# An antibody Fv against a bacterial putative zinc ribbon domain-containing protein

Target sequence: MHNNTCLACGMPLNDKSDFGMKNEQGSFCKHCITPDQKVKSCEEIFNGGVQFFMTAIPGTEKNFAERIVRKNMNNLPYWKKNKSLCLKGAIATDKEFQEILSKLG

Starting Fv: VH: EVQLVQSGAEVKKPGESLKISCKGSGYIFEESRIGWVRQMPGKGLEWMGIILIKLDYIRYSPSFQGQVTISADKSITTAYLQWSSLKASDTAMYYCARKGGPNSPSILHWGQGTLVTVSS VL: DIVMTQTPLSSPVTLGQPASISCRSSQSLVNPYVKIKLYWLQQRPGQPPRLLIYEISNRASGVPDRFSGSGAGTDFTLKISRVEAEDVGVYYCMQSYVSMWTFGGGTKVEIK

Predicted starting complex, target first:
Amino acid sequence: MHNNTCLACGMPLNDKSDFGMKNEQGSFCKHCITPDQKVKSCEEIFNGGVQFFMTAIPGTEKNFAERIVRKNMNNLPYWKKNKSLCLKGAIATDKEFQEILSKLG
Amino acid sequence: EVQLVQSGAEVKKPGESLKISCKGSGYIFEESRIGWVRQMPGKGLEWMGIILIKLDYIRYSPSFQGQVTISADKSITTAYLQWSSLKASDTAMYYCARKGGPNSPSILHWGQGTLVTVSS
Amino acid sequence: DIVMTQTPLSSPVTLGQPASISCRSSQSLVNPYVKIKLYWLQQRPGQPPRLLIYEISNRASGVPDRFSGSGAGTDFTLKISRVEAEDVGVYYCMQSYVSMWTFGGGTKVEIK
């Protein structure tokens, strides 16, 4: 069983339609890739993640969503290697992260 | 083995209150999500709401928000569905269904159903 | 809200012949954080619903291999390769995206 995840956002890549690109670093989902096959900016991926949580779980505060997304992205291989100022700031605790994922799933 | 046992059939009049139960066994109750589903006679399945036991987080279908109350009692591993004032249109079969926590397979287990009849 | 549209409403099938049931969601069920929670359920006459397929294509324990699920994005299919008498009942697709559940309208499978 494959355990593929997007290097830039962490999305599970469970089937062919989820893939956007592979390169020497690994795999990326289609939502993190520009039409010309480049990784989207840190800001774009970060803001997309914040919007996702605020929309998917009504009542989620923006600052909380930001801390969740910072925690996720800062732990991903792509952003560990390609450090960005857009991810500086407070991060969510492990408990907070597990709780928000529980509400999604 | 996972089991969900629901309270027995109810015959009620409009305006009466009712609380039906769903008692679980064979799994860690605190790690469960319990959903409630209505099936009107001859009709399909309608989701009413869900409770994530660990977080005491409740989400209702928009169609049922304000119509029913979902709750749970961890000490007796039981989830509840309540009406404060029943209507004849509440006549239906009501199911509870359990889904495990985020770290377990996406398996659904279903209760046997509770038939609620509301008539004058 | 996510709407699940299921077709056909009724599927009369000759014993031993295949059946195919379609389910379409009003929006993509793919997201960057959790797996797609797409289910197929069977409800035999007079019985509670029973899980057949979870996460699009995984058969639940005890489900015969004549049942298969497939799909991606917004379009999902349940197939029964050879319908048997015990398969009579109503079949539902279900999604549980963001802890909100939605069912398809149901498909009645019957022997003609």

All structures and effects on binding here come from computation, not from experiment. Binder residues are labelled heavy or light, and numbering is sequential along each chain.

The site centres on the target's C-terminal helix. Heavy-chain loops meet target Glu99, Ser102 and Lys103, while light-chain loops cover a hydrophobic patch formed by target Phe52, Phe53, Leu101 and Leu104.

## The heavy CDR3 and CDR2 loops

The first candidate is heavy Asn103Gly, at a position with no steady target contact. Predicted affinity stands level with that of the starting design, which remains the current lead. Glycine makes no contact either, so the amide appears dispensable.

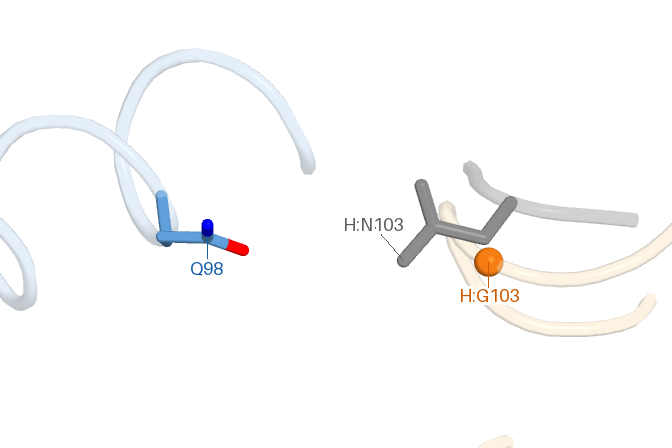
Heavy Asn103Gly near target Gln98, with the old side chain in gray, the new residue in orange and the target in blue. Each close-up shows one of several predicted models, with close polar atoms joined by dashes; the text goes by what most predictions agree on, which may be fewer bonds.

Heavy Leu55Arg replaces a leucine resting against target Glu99 and Lys103. The substitution reduces predicted affinity and is dropped. Arginine keeps Glu99 but loses Lys103, perhaps through repulsion between positive charges. Contact with target Phe52 also passes from light Pro32 to light Tyr97.

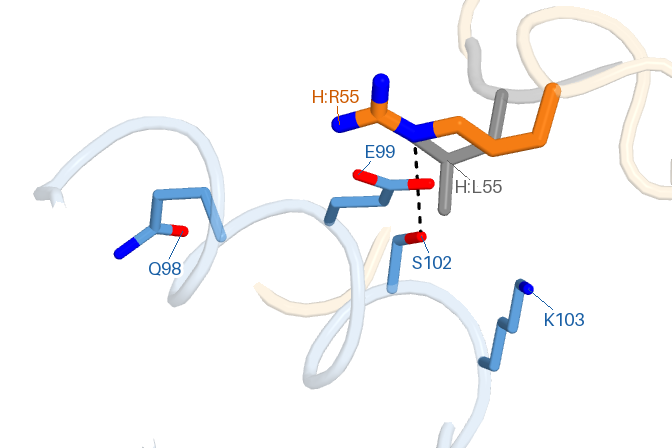
Heavy Leu55Arg with target Gln98, Glu99, Ser102 and Lys103.

## The CDR3 loops of both chains

Light Val98Gly removes a side chain touching target Ala56 and Leu104, at a residue whose backbone hydrogen-bonds to that of Leu104. Applied to the current lead, it favors binding in the model and is kept. The backbone bond survives, light Val30 and Pro32 gain target Pro12 and Gly10 respectively, and light Tyr97 takes over target Phe52 from light Pro32. Less bulk may let the light chain settle more comfortably.

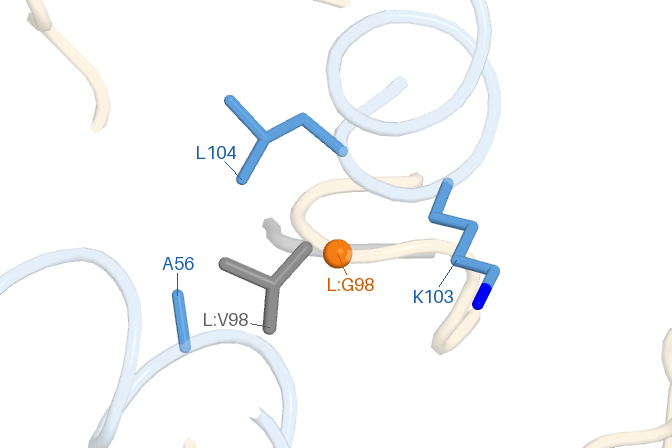
Light Val98Gly with target Ala56, Lys103 and Leu104.

Heavy Ile107Val shortens a residue with no lasting target contact. Modeling suggests that the binder retains its affinity, and the lead is unchanged. Valine also stays clear of the target, which probably explains the indifference.

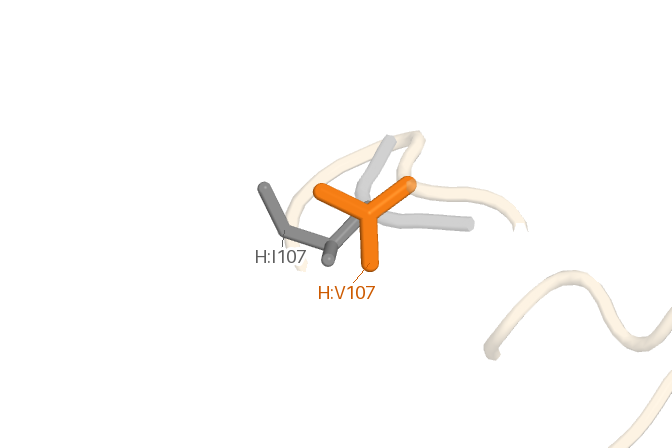
Heavy Ile107Val, with no target residue near enough to draw.

Light Tyr97Leu replaces an aromatic residue lying against target Phe52 and Ala56. The interface is predicted to become stronger, and this candidate becomes the current lead. Leucine touches target Leu104 instead, and a smaller aliphatic group may fit better beside that helix.

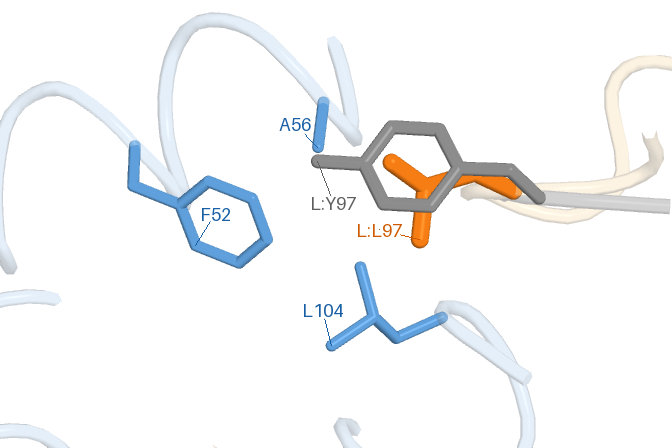
Light Tyr97Leu with target Phe52, Ala56 and Leu104.

## Around target Ala56 and Leu104

Heavy Arg59Lys alters a residue that hydrogen-bonds to the target Ala56 backbone and leans on target Pro58. Computed binding is worse than that of the current lead, so arginine stays. Lysine only grazes Pro58 and makes no bond, and heavy Arg33 loses its bond to the target Ser102 side chain. Since charge is conserved, the reach and geometry of the guanidinium group likely matter.

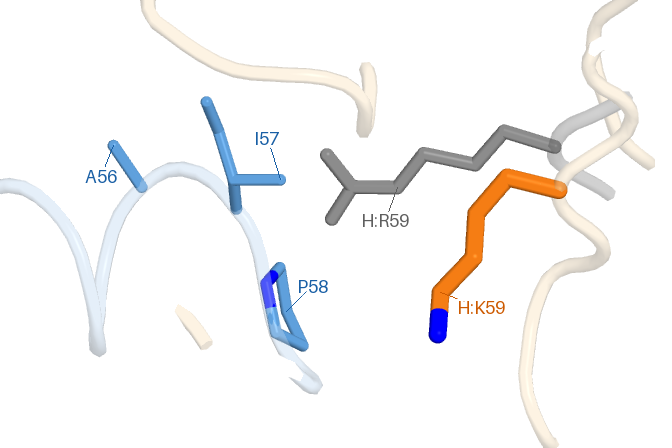
Heavy Arg59Lys with target Ala56, Ile57 and Pro58.

Light Gly98Val restores valine, now beside light Leu97, where glycine makes only its backbone bond to target Leu104. Predicted affinity stands far below that of the current lead, and glycine stays.

Valine touches target Ala56 and Leu104 but loses that bond. Heavy Arg59 loses its bond to target Ala56, and light Val30 leaves target Pro12. Heavy Arg33 trades the target Ser102 side chain for the Leu104 backbone, and light Leu97 bonds to the target Gly105 backbone. The branched side chain seems to force a poorer seating.

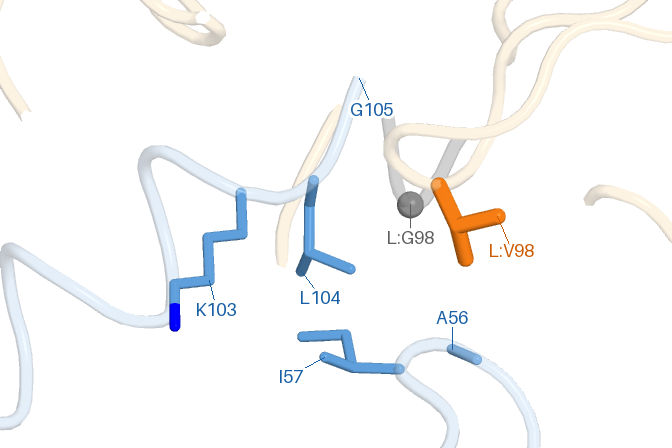
Light Gly98Val with target Ala56, Ile57 and Lys103 to Gly105.

Next comes heavy Arg33Lys + light Val34Ile + light Gly98Val. In the lead, the arginine bonds to the backbone and side chain of target Ser102, the valine touches target Leu104 and Gly105, and the glycine bonds to Leu104. The combination reduces predicted affinity and is set aside.

Lysine keeps the Ser102 backbone bond but not the side-chain bond, isoleucine touches only Leu104, and light Tyr33 loses target Phe97. Light Val98 meets target Ala56, and both it and light Ser99 bond to the Leu104 backbone. Val98 is a plausible cause, though the other substitutions may contribute.

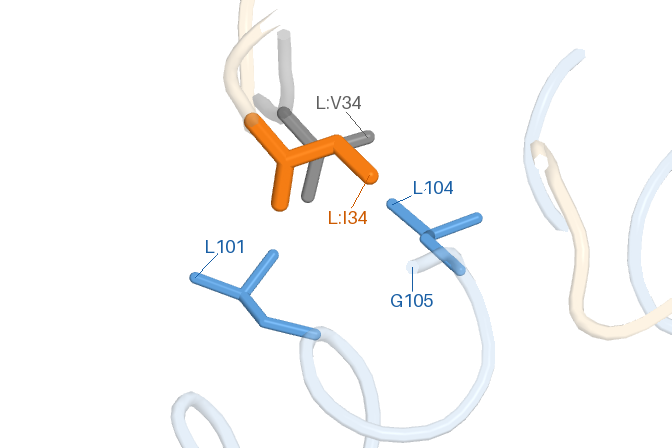
Light Val34Ile with target Leu101, Leu104 and Gly105.

## Target Ser102 and the hydrophobic patch

Heavy Pro102Val replaces a proline sitting against target Ser102. Applied to the current lead, it is binding-neutral in the model and is not adopted. Valine just brushes target Leu101 and Ser102. Heavy Arg33 exchanges its Ser102 side-chain bond for simple contact, suggesting that this bond is not decisive.

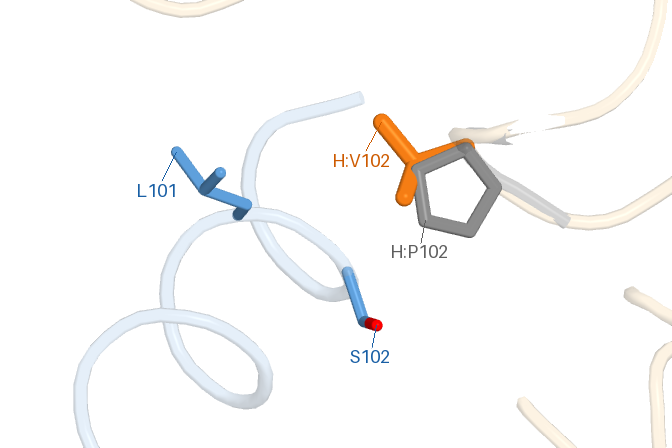
Heavy Pro102Val with target Leu101 and Ser102.

Heavy Arg33Asn + heavy Leu52Gln + light Tyr33Thr changes the arginine bonded to target Ser102, a leucine against target Lys103, and a tyrosine nestled among target Phe52, Phe53, Asn72, Phe97, Leu101 and Leu104. Modeling suggests a large loss of affinity, and the lead stands. The complex cannot be placed reliably, so new contacts are unknown. Removing the ring from its hydrophobic surroundings is a likely cause, but is not isolated here.

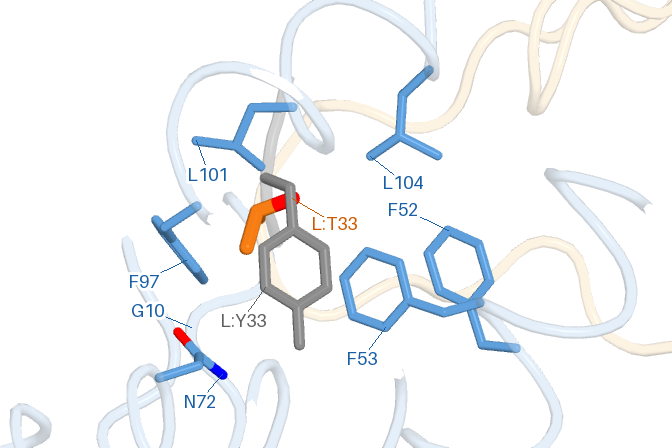
Light Tyr33Thr with target residues including Phe52, Phe53, Phe97 and Leu104.

Heavy Pro102Leu + light Pro32Met + light Tyr33Ala replaces the heavy proline on target Ser102, the light proline on target Gly10 and Met11, and the same tyrosine. The interface is predicted to become much weaker, and the candidate is dropped.

Leucine meets target Leu101, methionine reaches target Phe53, Val69 and Asn72, and alanine scarcely reaches target Gly10. Contacts with target Pro12 and Gly105 and the Ser102 side-chain bond are lost elsewhere. Flexible methionine apparently takes part of the tyrosine's place without making up for its broad ring.

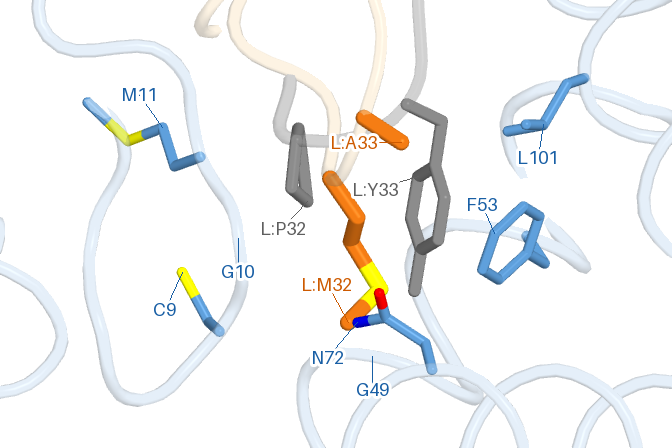
Light Pro32Met + Tyr33Ala with target residues including Gly10, Met11, Phe53 and Asn72.

## Along light CDR3

Light Leu97Val shortens the side chain touching target Leu104. Computed binding is far worse than that of the current lead, so leucine stays. Valine meets target Phe52 and bonds to the Gly105 backbone. Light CDR1 gains target Cys9 and His31, heavy Arg33 shifts a bond to target Leu104, and heavy Leu55 loses target Glu99 and Lys103. As at light position 98, branching near the backbone may displace the binder.

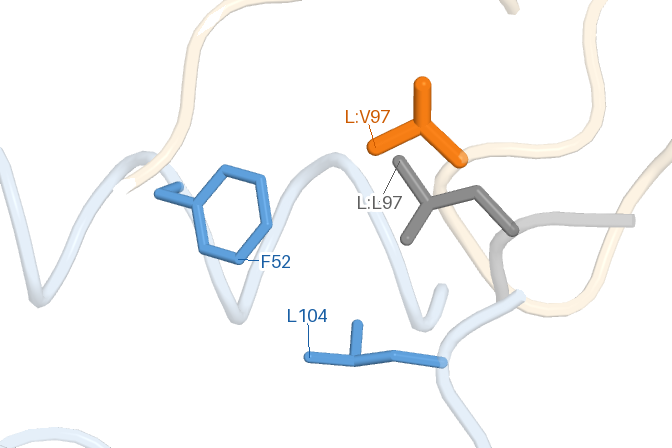
Light Leu97Val with target Phe52 and Leu104.

Light Met100Leu changes a residue without a stable target partner. Predicted affinity stands level with that of the current lead, which is retained. Leucine finds no partner either, consistent with a conservative change outside the contact surface.

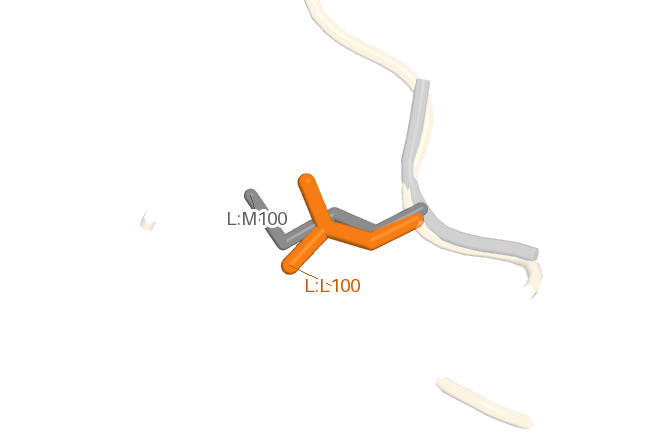
Light Met100Leu, with no target residue within drawing range.

## The target's C-terminal helix and Met11 loop

Heavy Leu55Asp + heavy Tyr57Gly + light Val30Glu alters both areas. The leucine touches target Glu99 and Lys103, the tyrosine Lys103, and the valine target Met11 and Pro12. These substitutions reduce predicted affinity and are not kept.

Neither new heavy residue holds a contact, and glutamate lies near the like-charged target Asp18. Heavy Arg59 moves its bond from target Ala56 to Pro58, while light Leu97 reaches Ala56. Lost nonpolar contact and charge repulsion could both contribute.

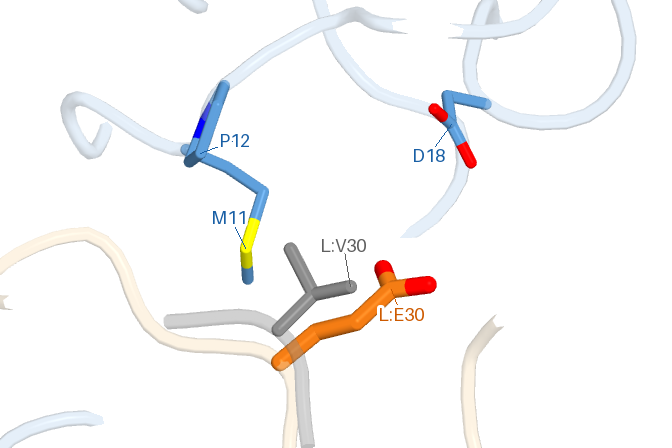
Light Val30Glu with target Met11, Pro12 and Asp18.

Heavy Lys54Ser + light Gly98Ala + light Ser99Gln changes a non-contacting lysine, the glycine bonded to target Leu104, and a serine bonded to the target Lys103 backbone. Applied to the current lead, the set is predicted to be binding-neutral and is not adopted.

Heavy Ser54 remains free, while alanine keeps the Leu104 bond and touches target Ala56. Glutamine lies along Lys103 and bonds to the backbones of target Ser102 and Gly105, as heavy Arg33 loses its Ser102 side-chain bond. A methyl group at light position 98 seems tolerable, at least in this company.

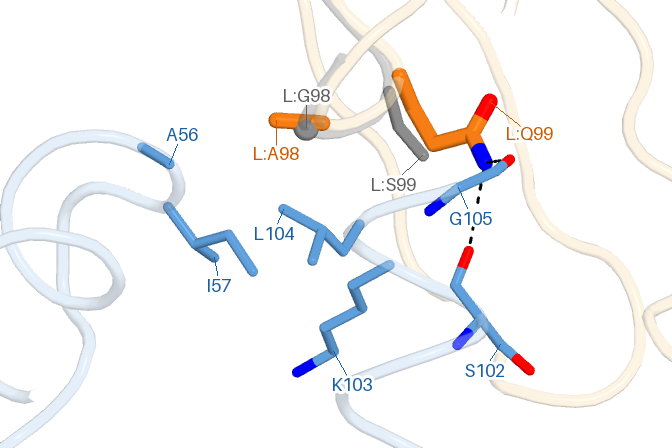
Light Gly98Ala + Ser99Gln with target Ala56, Ile57 and Ser102 to Gly105.

Heavy Arg33His + Pro102Val + Ser104Gly changes the arginine and proline that engage target Ser102, plus a serine with no steady contact. Modeling suggests that the binder gains affinity, making this the current lead.

Histidine rests against Ser102 and bonds to its side chain, valine now sits against target Leu101 and Ser102, and glycine makes no contact. Light Val34 loses target Gly105. Since valine alone is neutral, the compact histidine or a more flexible loop may help it fit, but their shares cannot be separated.

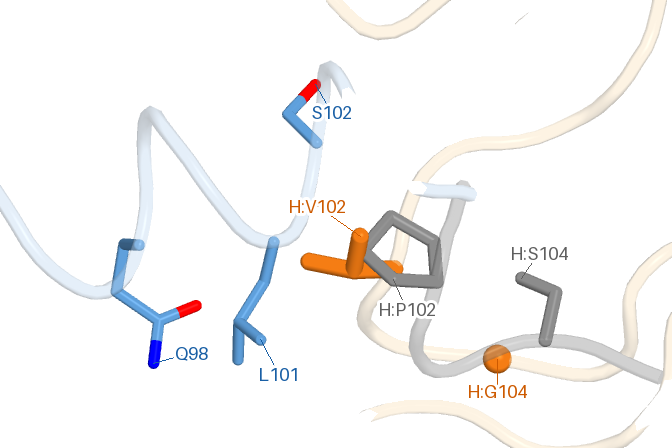
Heavy Pro102Val + Ser104Gly with target Gln98, Leu101 and Ser102.

## The whole interface

The best design carries heavy Arg33His + Pro102Val + Ser104Gly and light Tyr97Leu + Val98Gly. Its predicted binding is far better than that of the start, and its interface is modelled with confidence.

Final Fv: VH: EVQLVQSGAEVKKPGESLKISCKGSGYIFEESHIGWVRQMPGKGLEWMGIILIKLDYIRYSPSFQGQVTISADKSITTAYLQWSSLKASDTAMYYCARKGGVNGPSILHWGQGTLVTVSS VL: DIVMTQTPLSSPVTLGQPASISCRSSQSLVNPYVKIKLYWLQQRPGQPPRLLIYEISNRASGVPDRFSGSGAGTDFTLKISRVEAEDVGVYYCMQSLGSMWTFGGGTKVEIK

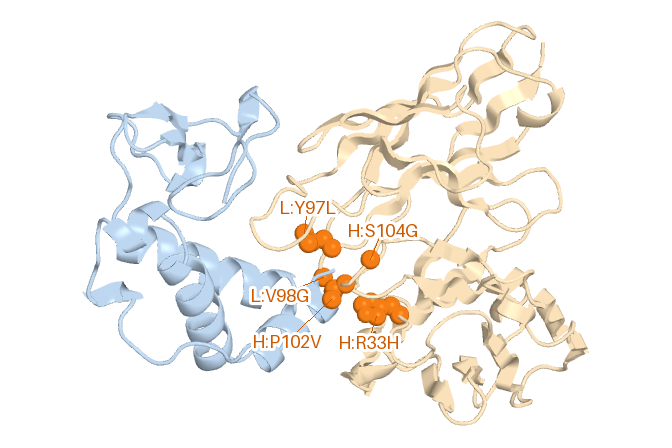
The final complex, with the target in pale blue, the binder in pale orange and side chains that differ from the start as orange spheres.

The predictions favor an aromatic ring at light position 33, filling the target's hydrophobic patch, although the evidence comes from combined substitutions. Beside target Leu104, they favor glycine, or possibly alanine, at light 98, with its backbone bond intact. Leucine is preferred at light 97, though it shows no steady contact in the final model and may act partly by shaping the loop.

In the heavy chain, they favor Leu52, Leu55 and Tyr57 around target Lys103, and Arg59 reaching the target Ala56 backbone. Near target Ser102, they favor heavy His33, Val102 and Gly104 as a set.

They argue against valine at light 97 or 98, charge at heavy 55, lysine at heavy 59, and probably an acidic residue near target Asp18. An added contact is no guarantee of improvement: in these models, a smaller side chain can serve better when it leaves the rest of the interface well seated.